# Nanobody substitutions against a Streptomyces amylase-like domain

The target is a maltogenic amylase-like C-terminal domain-containing protein from Streptomyces, possibly just one domain of it.

Target sequence: MLAFLREYEDDLVLCVHNFSRFAQPTELDLRTYDGRHPVELIGGVRFPAIGELPYLLTLQGHGFYWFRLTRVASRIGRR

Starting nanobody sequence: EVQLVESGGGLVQTGDSLRLSCAASGSVLSNNDVAWFRQAPGKQRELVARVSSSGSTTYADFAKVRFTISRDTAKQTVYLQMSSLRPEDTAVYYCAVLYRLRLYWGQGTQVTVSS

Folding the sequences together gives this model.
């Protein structure tokens, strides 16, 4: 299981990759990003908000997630 | 505009080798994460290999011994060298890049491995 962050300007993307053939659960420490919502880059699916607890994900074999970590609703109005 | 073009696929026999290429416009492949994926008919798209912005590489377990990802910055090309090919490697192979936190895909190249 490989997880890492990429940052550009005000944007933040979390990449999570499962290189194993087995489905794997993972718990990520994302407390620094409390209050953000992961939104998938491919399908646009919004995941639950990041909080104080470990962030639980399960990836299928050879599966992946690429999330934009969006700020709370006030960011949507920033333009 | 970011454009990715895969090439190098084809029909081969079990045990053969192929080198896939992913060419990009501009300097997109210099300092960005690039990955190869594949999708067989009726299956989900799966991760094959990645090369990070710093040049580190990671492979899916089925690829770890038989496949090598590499980057040629001068040619703005990322390669997937595949050896000891098997029928289960038959798929459309895609490259993808995360450029300025946007995901770009190529059109894919077909690899068919006959027994």
């Amino acid at each position: 299981m490989l997880a890492f962050l990429r940052e550009y300007e005000d944007d933040l993307v979390l990449c999570v990759h499962n290189f194993s053939r087995f489905a794997q659960p993972t718990e990520l420490d994302l407390r620094t990003y409390d209050g953000r919502h992961p939104v998938e880059l491919i399908g646009g699916v919004r995941f639950p908000a990041i909080g104080e607890l470990p962030y639980l994900l399960t990836l299928q074999g050879h599966g992946f997630y690429w999330f934009r970590l969006t700020r709370v609703a006030s960011r949507i109005g920033r333009r | 505009e970011v454009q990715l073009v895969e090439s190098g696929g084809g029909l081969v026999q079990t045990g053969d080798s192929l080198r896939l290429s992913c060419a990009a416009s501009g300097s997109v492949l210099s300092n960005n994460d690039v990955a190869w994926f594949r999708q067989a008919p009726g299956k989900q798209r799966e991760l094959v290999a990645r090369v990070s912005s710093s040049g580190s590489t990671t492979y899916a377990d089925f690829a770890k011994v038989r496949f090598t990802i590499s980057r040629d910055t001068a040619k703005q090309t990322v390669y997937l060298q595949m050896s000891s090919l098997r029928p289960e490697d038959t798929a459309v192979y895609y490259c993808a890049v995360l450029y300025r936190l946007r995901l770009y895909w190529g059109q894919g190249t077909q690899v068919t491995v006959s027994s």

Numbering runs sequentially along each chain, without an antibody scheme. The target's site spans strands bearing Leu2, Phe4, Arg6, Tyr8, Val13, His17 and Trp66, and loops bearing Phe19, Leu41, Ile42 and His62. The nanobody meets it with all three CDRs and part of its framework.

Every structure and outcome here is a computer prediction, with no laboratory measurement behind it. Each design modifies the template, the best binder so far, which stays unchanged unless stated. Substitutions are always in the binder.

## Design 1

Problem: Do Asp33→Tyr in CDR1 and Leu103→Tyr in CDR3 make a better predicted binder?

Solution: No, a far worse one, with no reliable pose. In the template, Asp33 forms a salt bridge with target Arg6, and Leu103 rests against target Ile42 and Trp66. Lost charge pairing or added bulk could be responsible.

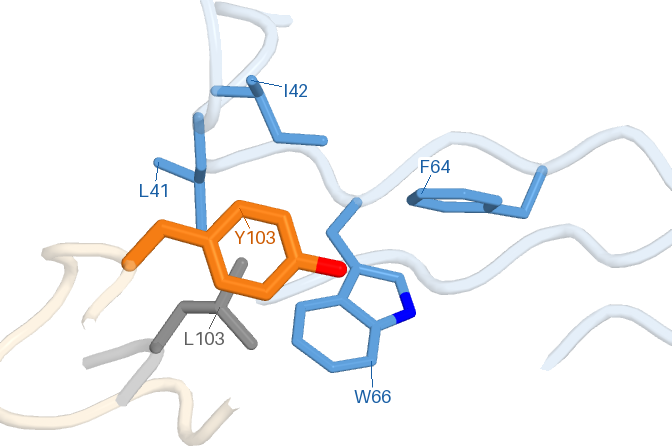
Leu103→Tyr near target Ile42 and Trp66, with the old side chain gray, the new orange and target residues blue. These views use one predicted model apiece and draw its polar contacts as dashes; the text follows the consensus of the predictions, so the two can differ.

## Design 2

Problem: Is the variant with Arg50→Leu and Thr58→Glu, both in CDR2, predicted to bind worse?

Solution: No, better, and it becomes the template. Arg50 touched target Leu2, Phe4 and Phe19 but put a positive charge near target Arg6. Leu50 packs against Phe4 and His17, and binder Ser53 gains a hydrogen bond to Arg6. Glu58 keeps threonine's Phe19 contact. Relieved repulsion is plausible, though neither substitution is isolated.

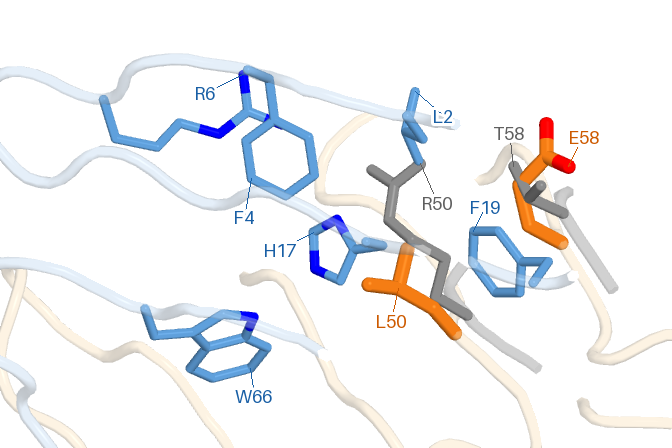
Arg50→Leu and Thr58→Glu with target Phe4, Arg6, His17 and Phe19.

## Design 3

Problem: Do Glu58→Tyr and Tyr59→Leu in CDR2 reduce predicted binding?

Solution: No, they increase it, and both enter the template. Tyr58 reaches target Leu2 as well as Phe19, a greasy pair that should suit a ring better than a carboxylate. Position 59 only grazes Phe19 either way, so Tyr58 is the likelier contributor.

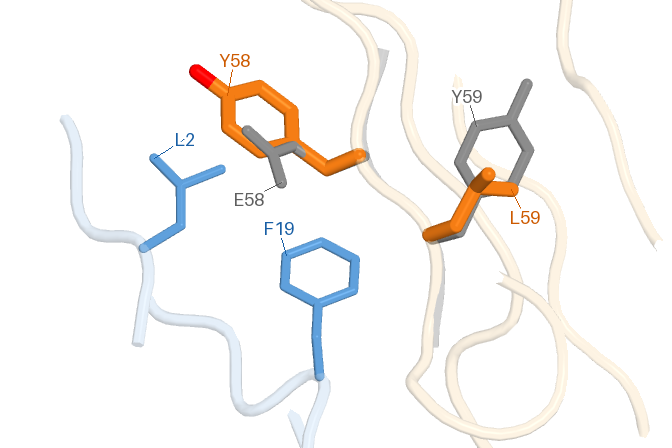
Glu58→Tyr and Tyr59→Leu beside target Leu2 and Phe19.

## Design 4

Problem: Is predicted binding lower or higher after Leu101→Trp in CDR3?

Solution: Lower. Leu101 nestles among target Arg6, Glu7, Tyr8, Asp11, Leu12 and Val13, with a backbone hydrogen bond to Arg68. Tryptophan touches only Tyr8, Asp11 and Arg68 and loses that bond, suggesting it is too large for the niche.

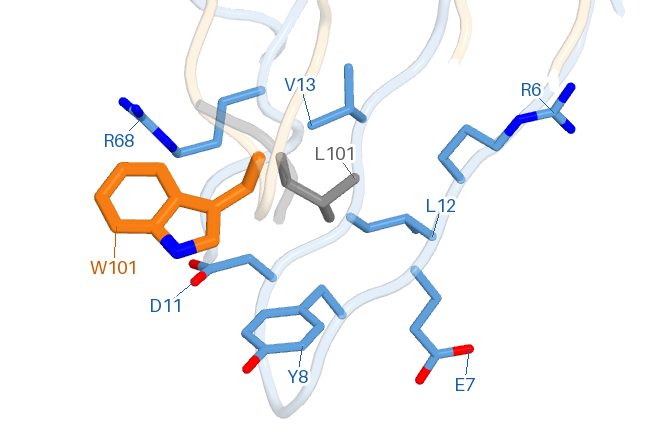
Leu101→Trp near target Tyr8, Asp11 and Arg68.

## Design 5

Problem: Do Tyr58→Arg and Leu101→Trp together make a better predicted binder?

Solution: No, a worse one. Arg58 keeps target Phe19 but gives up Leu2. Trp101 retains the Arg68 backbone bond this time, yet again misses most of leucine's niche. Binder Glu46 also loses its hydrogen bond to target His62.

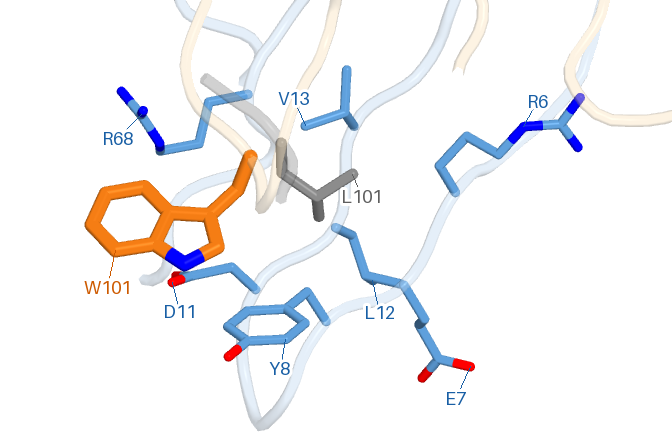
Leu101→Trp with target Tyr8, Asp11, Val13 and Arg68.

## Design 6

Problem: Is the Asp33→Pro, Leu50→Arg variant expected to bind worse?

Solution: Yes, far worse, and no dependable pose emerges. The template's Asp33 touches target Phe4 and pairs with Arg6, while Leu50 contacts Phe4 and His17. Removing the acid while restoring a positive charge probably makes this patch inhospitable to Arg6, and proline may also strain the backbone.

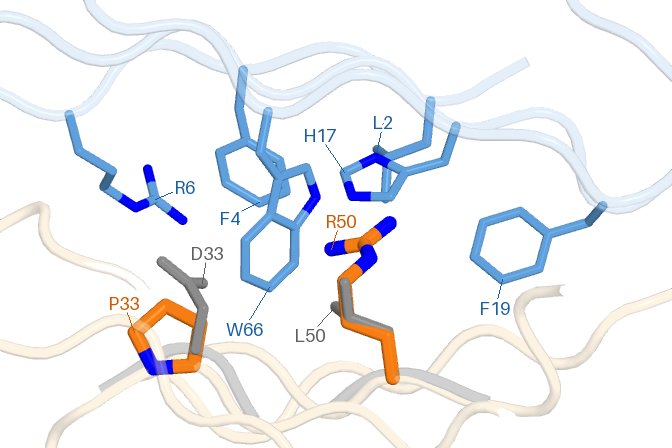
Asp33→Pro and Leu50→Arg, overlaid on the template's pose, near target Phe4, Arg6 and His17.

## Design 7

Problem: Do Ser53→Asp in CDR2 and Leu101→Trp reduce modelled binding?

Solution: Yes, they reduce it. Asp53 turns serine's hydrogen bond with target Arg6 into a salt bridge, but Trp101 packs against only Tyr8 and Asp11, and binder Arg100 loses its hydrogen bond to Tyr8. Tryptophan is unfavorable alone, so the value of Asp53 remains unknown.

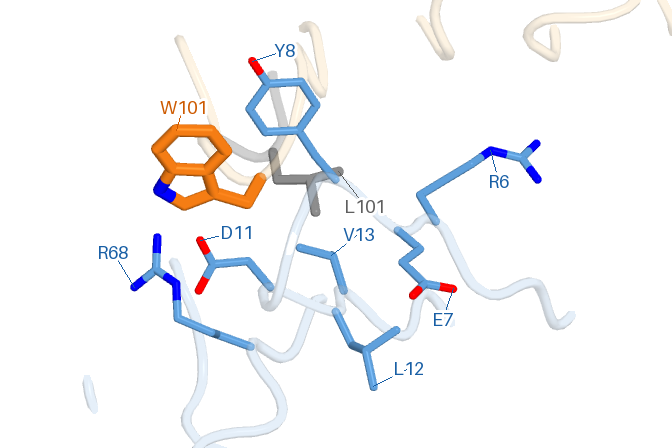
Leu101→Trp beside target Arg6, Tyr8 and Asp11.

## Design 8

Problem: Is computed binding lower or higher after Asp33→Asn and, in CDR3, Leu98→Val?

Solution: Lower. Asn33 still touches target Phe4 but cannot form the Arg6 salt bridge. Val98 adds target Leu41 and Trp66 to its Val13 contact, while binder Leu101 loses Arg6 and Glu7, and Arg100 its bond to Tyr8. The missing charge is a likely cause, though not isolated.

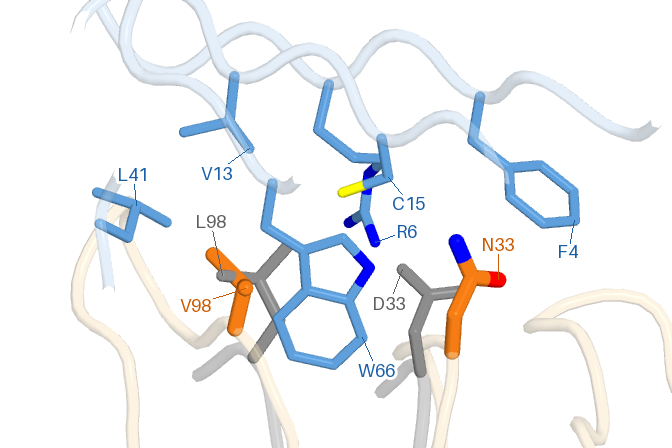
Asp33→Asn and Leu98→Val with target Phe4, Arg6, Val13 and Trp66.

## Design 9

Problem: Does Leu101→Phe make this nanobody a better predicted binder?

Solution: No, a worse one. Phenylalanine keeps target Tyr8, Asp11 and Val13 but loses Arg6, Glu7, Leu12 and the Arg68 backbone bond. As leucine and phenylalanine are both hydrophobic, shape seems to be the issue.

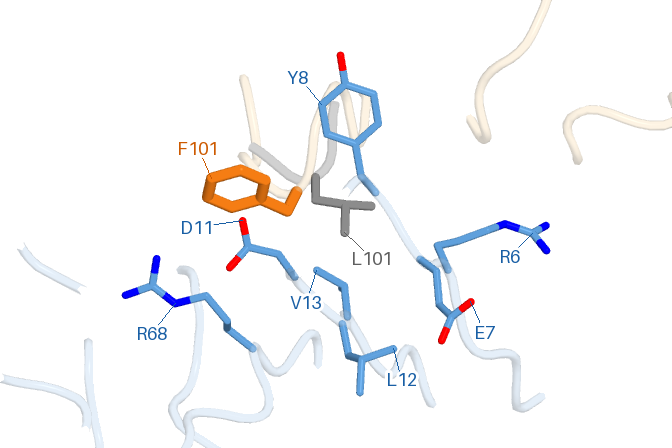
Leu101→Phe near target Tyr8, Asp11 and Val13.

## Design 10

Problem: Is the Leu101→Lys, Leu103→Thr variant predicted to bind worse?

Solution: Yes, far worse, without a trustworthy pose. Lysine brings a charge to the niche between target Arg6 and Arg68, while threonine shortens a side chain that lay against target Leu41, Ile42 and Trp66. Their effects cannot be separated here.

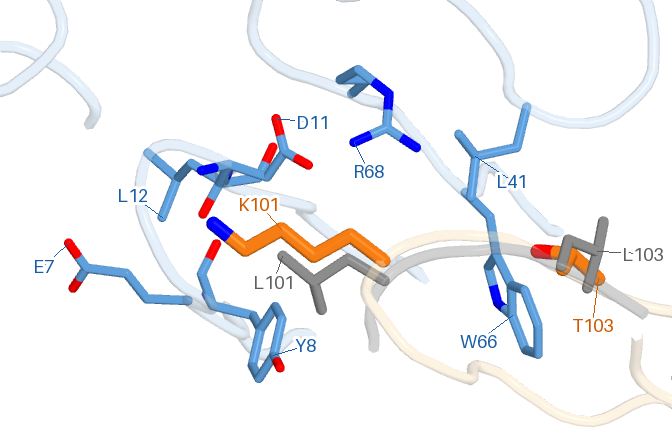
Leu101→Lys and Leu103→Thr, overlaid on the template's pose, near target Tyr8, Leu41 and Trp66.

## Design 11

Problem: Do Ala35→Tyr in CDR1 and Leu101→Phe reduce predicted binding?

Solution: No, they increase it, and both enter the template. Ala35 merely touched target Trp66, whereas Tyr35 packs against and hydrogen-bonds to both His17 and Trp66. Phe101 contacts only target Tyr8, Asp11 and Arg68. Design 9 tested Phe101 alone and fared worse, so the gain traces to Tyr35.

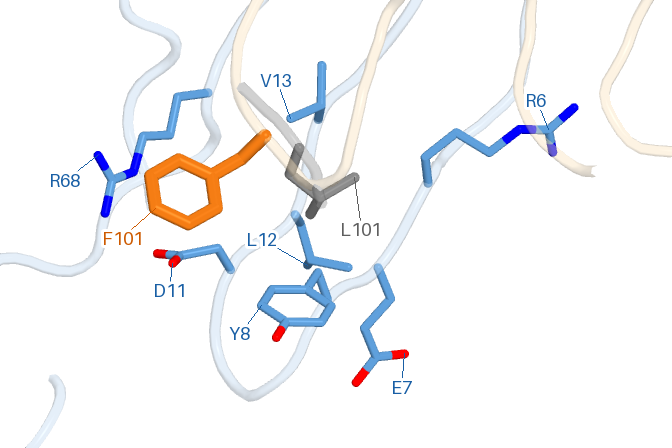
Leu101→Phe beside target Tyr8, Asp11 and Arg68.

## Design 12

Problem: Is modelled binding lower or higher after Asp33→Ser and Tyr35→Ala?

Solution: Much lower. Ser33 only brushes target Phe4 and Arg6, leaving no salt bridge, and Ala35 hardly reaches Trp66. Binder Arg100 also lets go of target Tyr8. CDR1 apparently loses both its polar anchors at once.

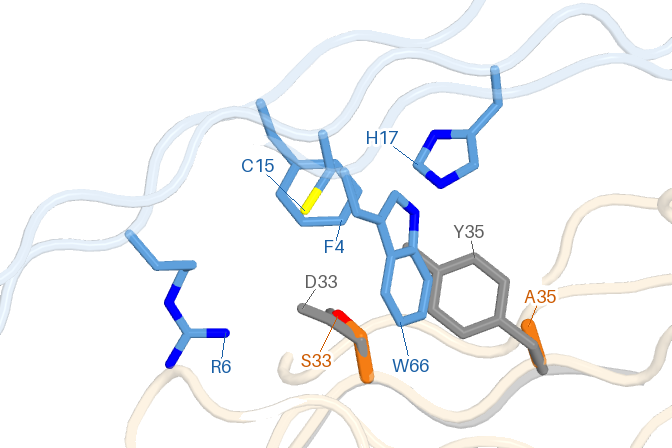
Asp33→Ser and Tyr35→Ala with target Phe4, Arg6, His17 and Trp66.

## Design 13

Problem: Do Tyr35→Ala and Leu103→Thr make a better predicted binder?

Solution: No, a worse one. Ala35 touches target Trp66 but forfeits His17 and both hydrogen bonds. Thr103 keeps leucine's contacts with target Leu41 and Trp66, so losing tyrosine is the more evident explanation.

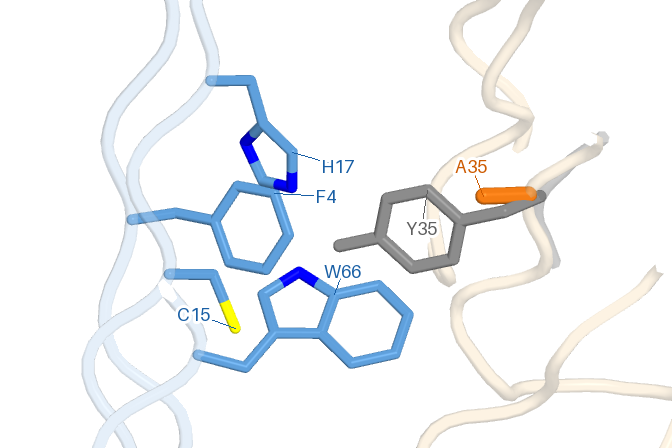
Tyr35→Ala near target His17 and Trp66.

## Design 14

Problem: Is the Tyr35→Ala, Phe101→His variant expected to bind worse?

Solution: Yes, worse. His101 reaches more of the niche than phenylalanine, hydrogen-bonding to the target backbone at Arg6, Glu7 and Tyr8 and restoring the Arg68 bond. However, Ala35 loses the bonds to His17 and Trp66, and binder Arg100 its bond to Tyr8. These losses may mask any benefit from histidine.

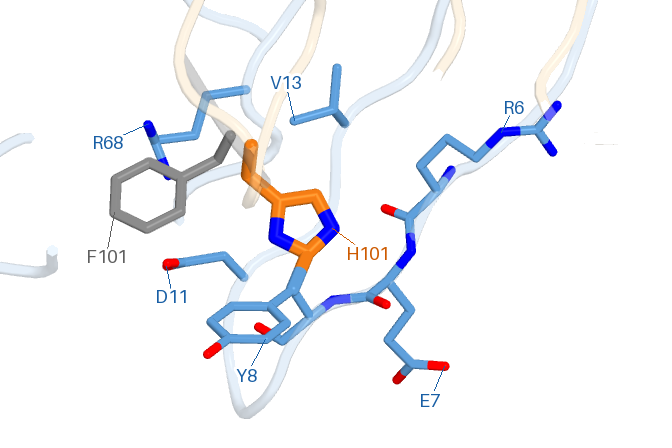
Phe101→His with target Arg6, Glu7, Tyr8 and Arg68.

## Design 15

Problem: Does Phe101→Leu reduce predicted binding?

Solution: No, it increases it, and this design becomes the template. Leucine regains target Arg6, Glu7, Leu12, Val13 and the Arg68 backbone bond, probably because its compact, branched shape seats more deeply. It is thus preferred to phenylalanine with or without Tyr35.

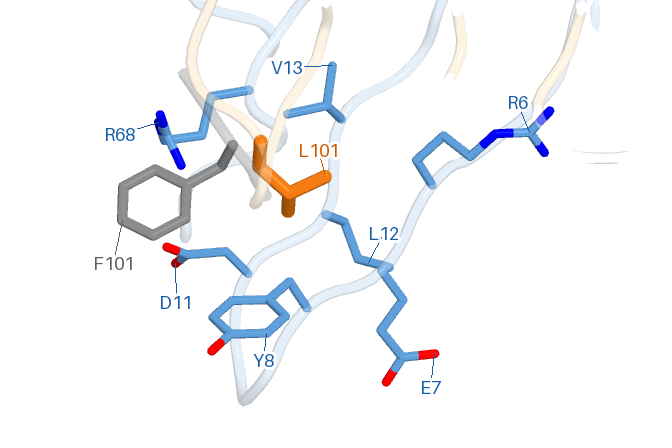
Phe101→Leu among target Arg6, Tyr8, Leu12 and Val13.

## Design 16

Problem: Is computed binding lower or higher after Leu50→Pro?

Solution: Much lower. Leu50 now contacts target Phe4, His17 and Phe19, and proline keeps only Phe19. Binder Tyr35 loses both hydrogen bonds, and Asp33 its Phe4 contact. Proline's short reach and constrained backbone may disturb the whole neighborhood.

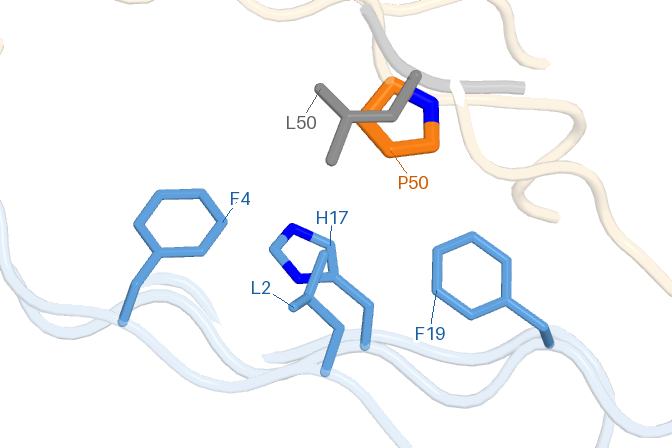
Leu50→Pro beside target Phe4, His17 and Phe19.

## Design 17

Problem: Does Tyr35→Phe make a better predicted binder?

Solution: No, a far worse one. The ring still packs against target His17 and Trp66, but both hydrogen bonds vanish. Binder Leu50 also loses His17, and Leu103 loses Leu41. Only a hydroxyl is removed, which strongly suggests its bonds are central to tyrosine's value.

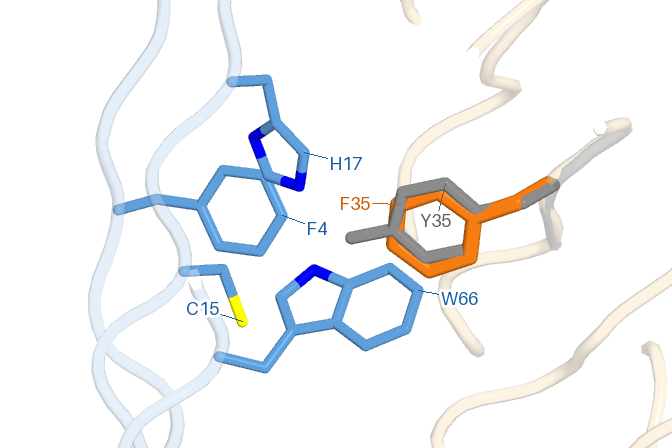
Tyr35→Phe near target His17 and Trp66.

## Design 18

Problem: Is the Leu50→Trp, Leu101→Met variant predicted to bind worse?

Solution: Yes, worse. Trp50 trades target His17 for Leu2, while binder Tyr58 loses Leu2 and Ser53 its bond to Arg6. Met101 keeps all of leucine's contacts except Leu12. Crowding by Trp50 is plausible, but methionine may contribute.

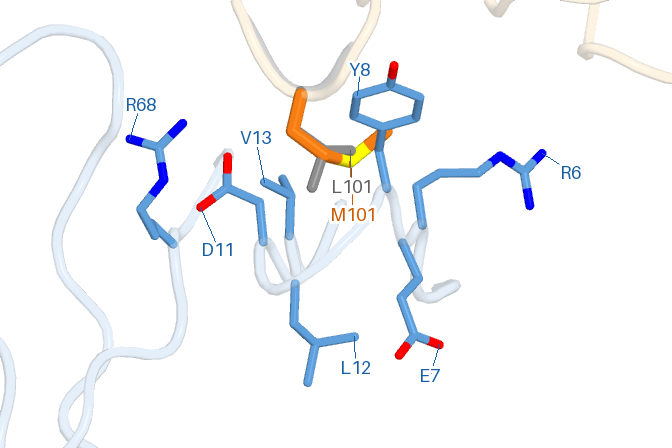
Leu101→Met with target Tyr8, Leu12 and Val13.

## Design 19

Problem: Do Tyr58→Phe and Leu59→Arg reduce predicted binding?

Solution: No, binding holds about level, and the template stays. Phe58 contacts target Leu2 and Phe19 as tyrosine did, so this hydroxyl appears dispensable. Arg59, like leucine, only skims Phe19.

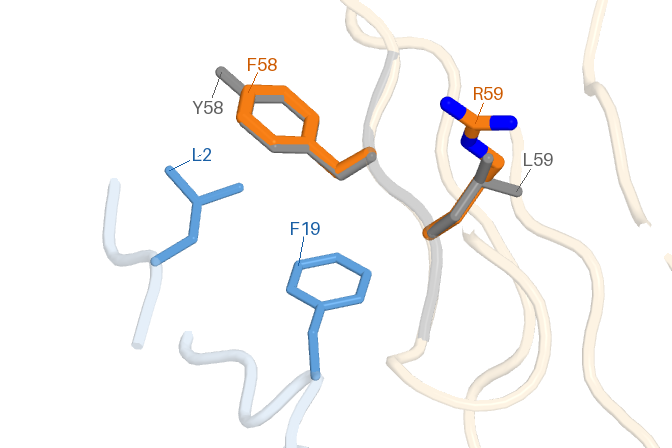
Tyr58→Phe and Leu59→Arg beside target Leu2 and Phe19.

## The resulting nanobody

Design 15 is the best overall, with a confidently modelled interface and far better predicted binding than the start. It carries Ala35→Tyr, Arg50→Leu, Thr58→Tyr and Tyr59→Leu.

Final sequence: EVQLVESGGGLVQTGDSLRLSCAASGSVLSNNDVYWFRQAPGKQRELVALVSSSGSTYLADFAKVRFTISRDTAKQTVYLQMSSLRPEDTAVYYCAVLYRLRLYWGQGTQVTVSS

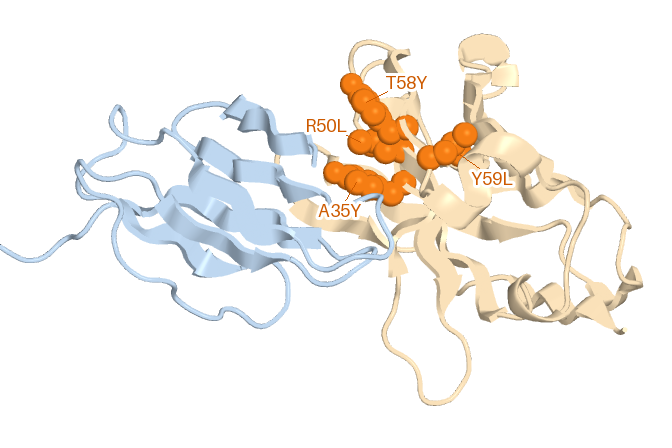
The final complex, with the target pale blue, the binder pale orange and side chains that differ from the start as orange spheres.

## What this target wants

The predictions favor tyrosine at binder position 35, its hydroxyl bonding to target His17 and Trp66, and aspartate at 33, paired with target Arg6. Every design replacing Asp33 fares worse, although each includes another substitution.

They also favor leucine at 50, against target Phe4, His17 and Phe19, and at 101, in the niche lined by target Tyr8, Leu12 and Val13. Position 58 suits an aromatic ring over target Leu2 and Phe19, while 59 seems permissive. Leu103 stays against target Leu41 and Trp66. Framework residues Phe37, Leu47 and Asp61 also hold the interface, but are never varied.

The models argue against phenylalanine or alanine at 35, proline at 50, and phenylalanine or tryptophan at 101. Paired substitutions also cast doubt on arginine or tryptophan at 50 and lysine at 101.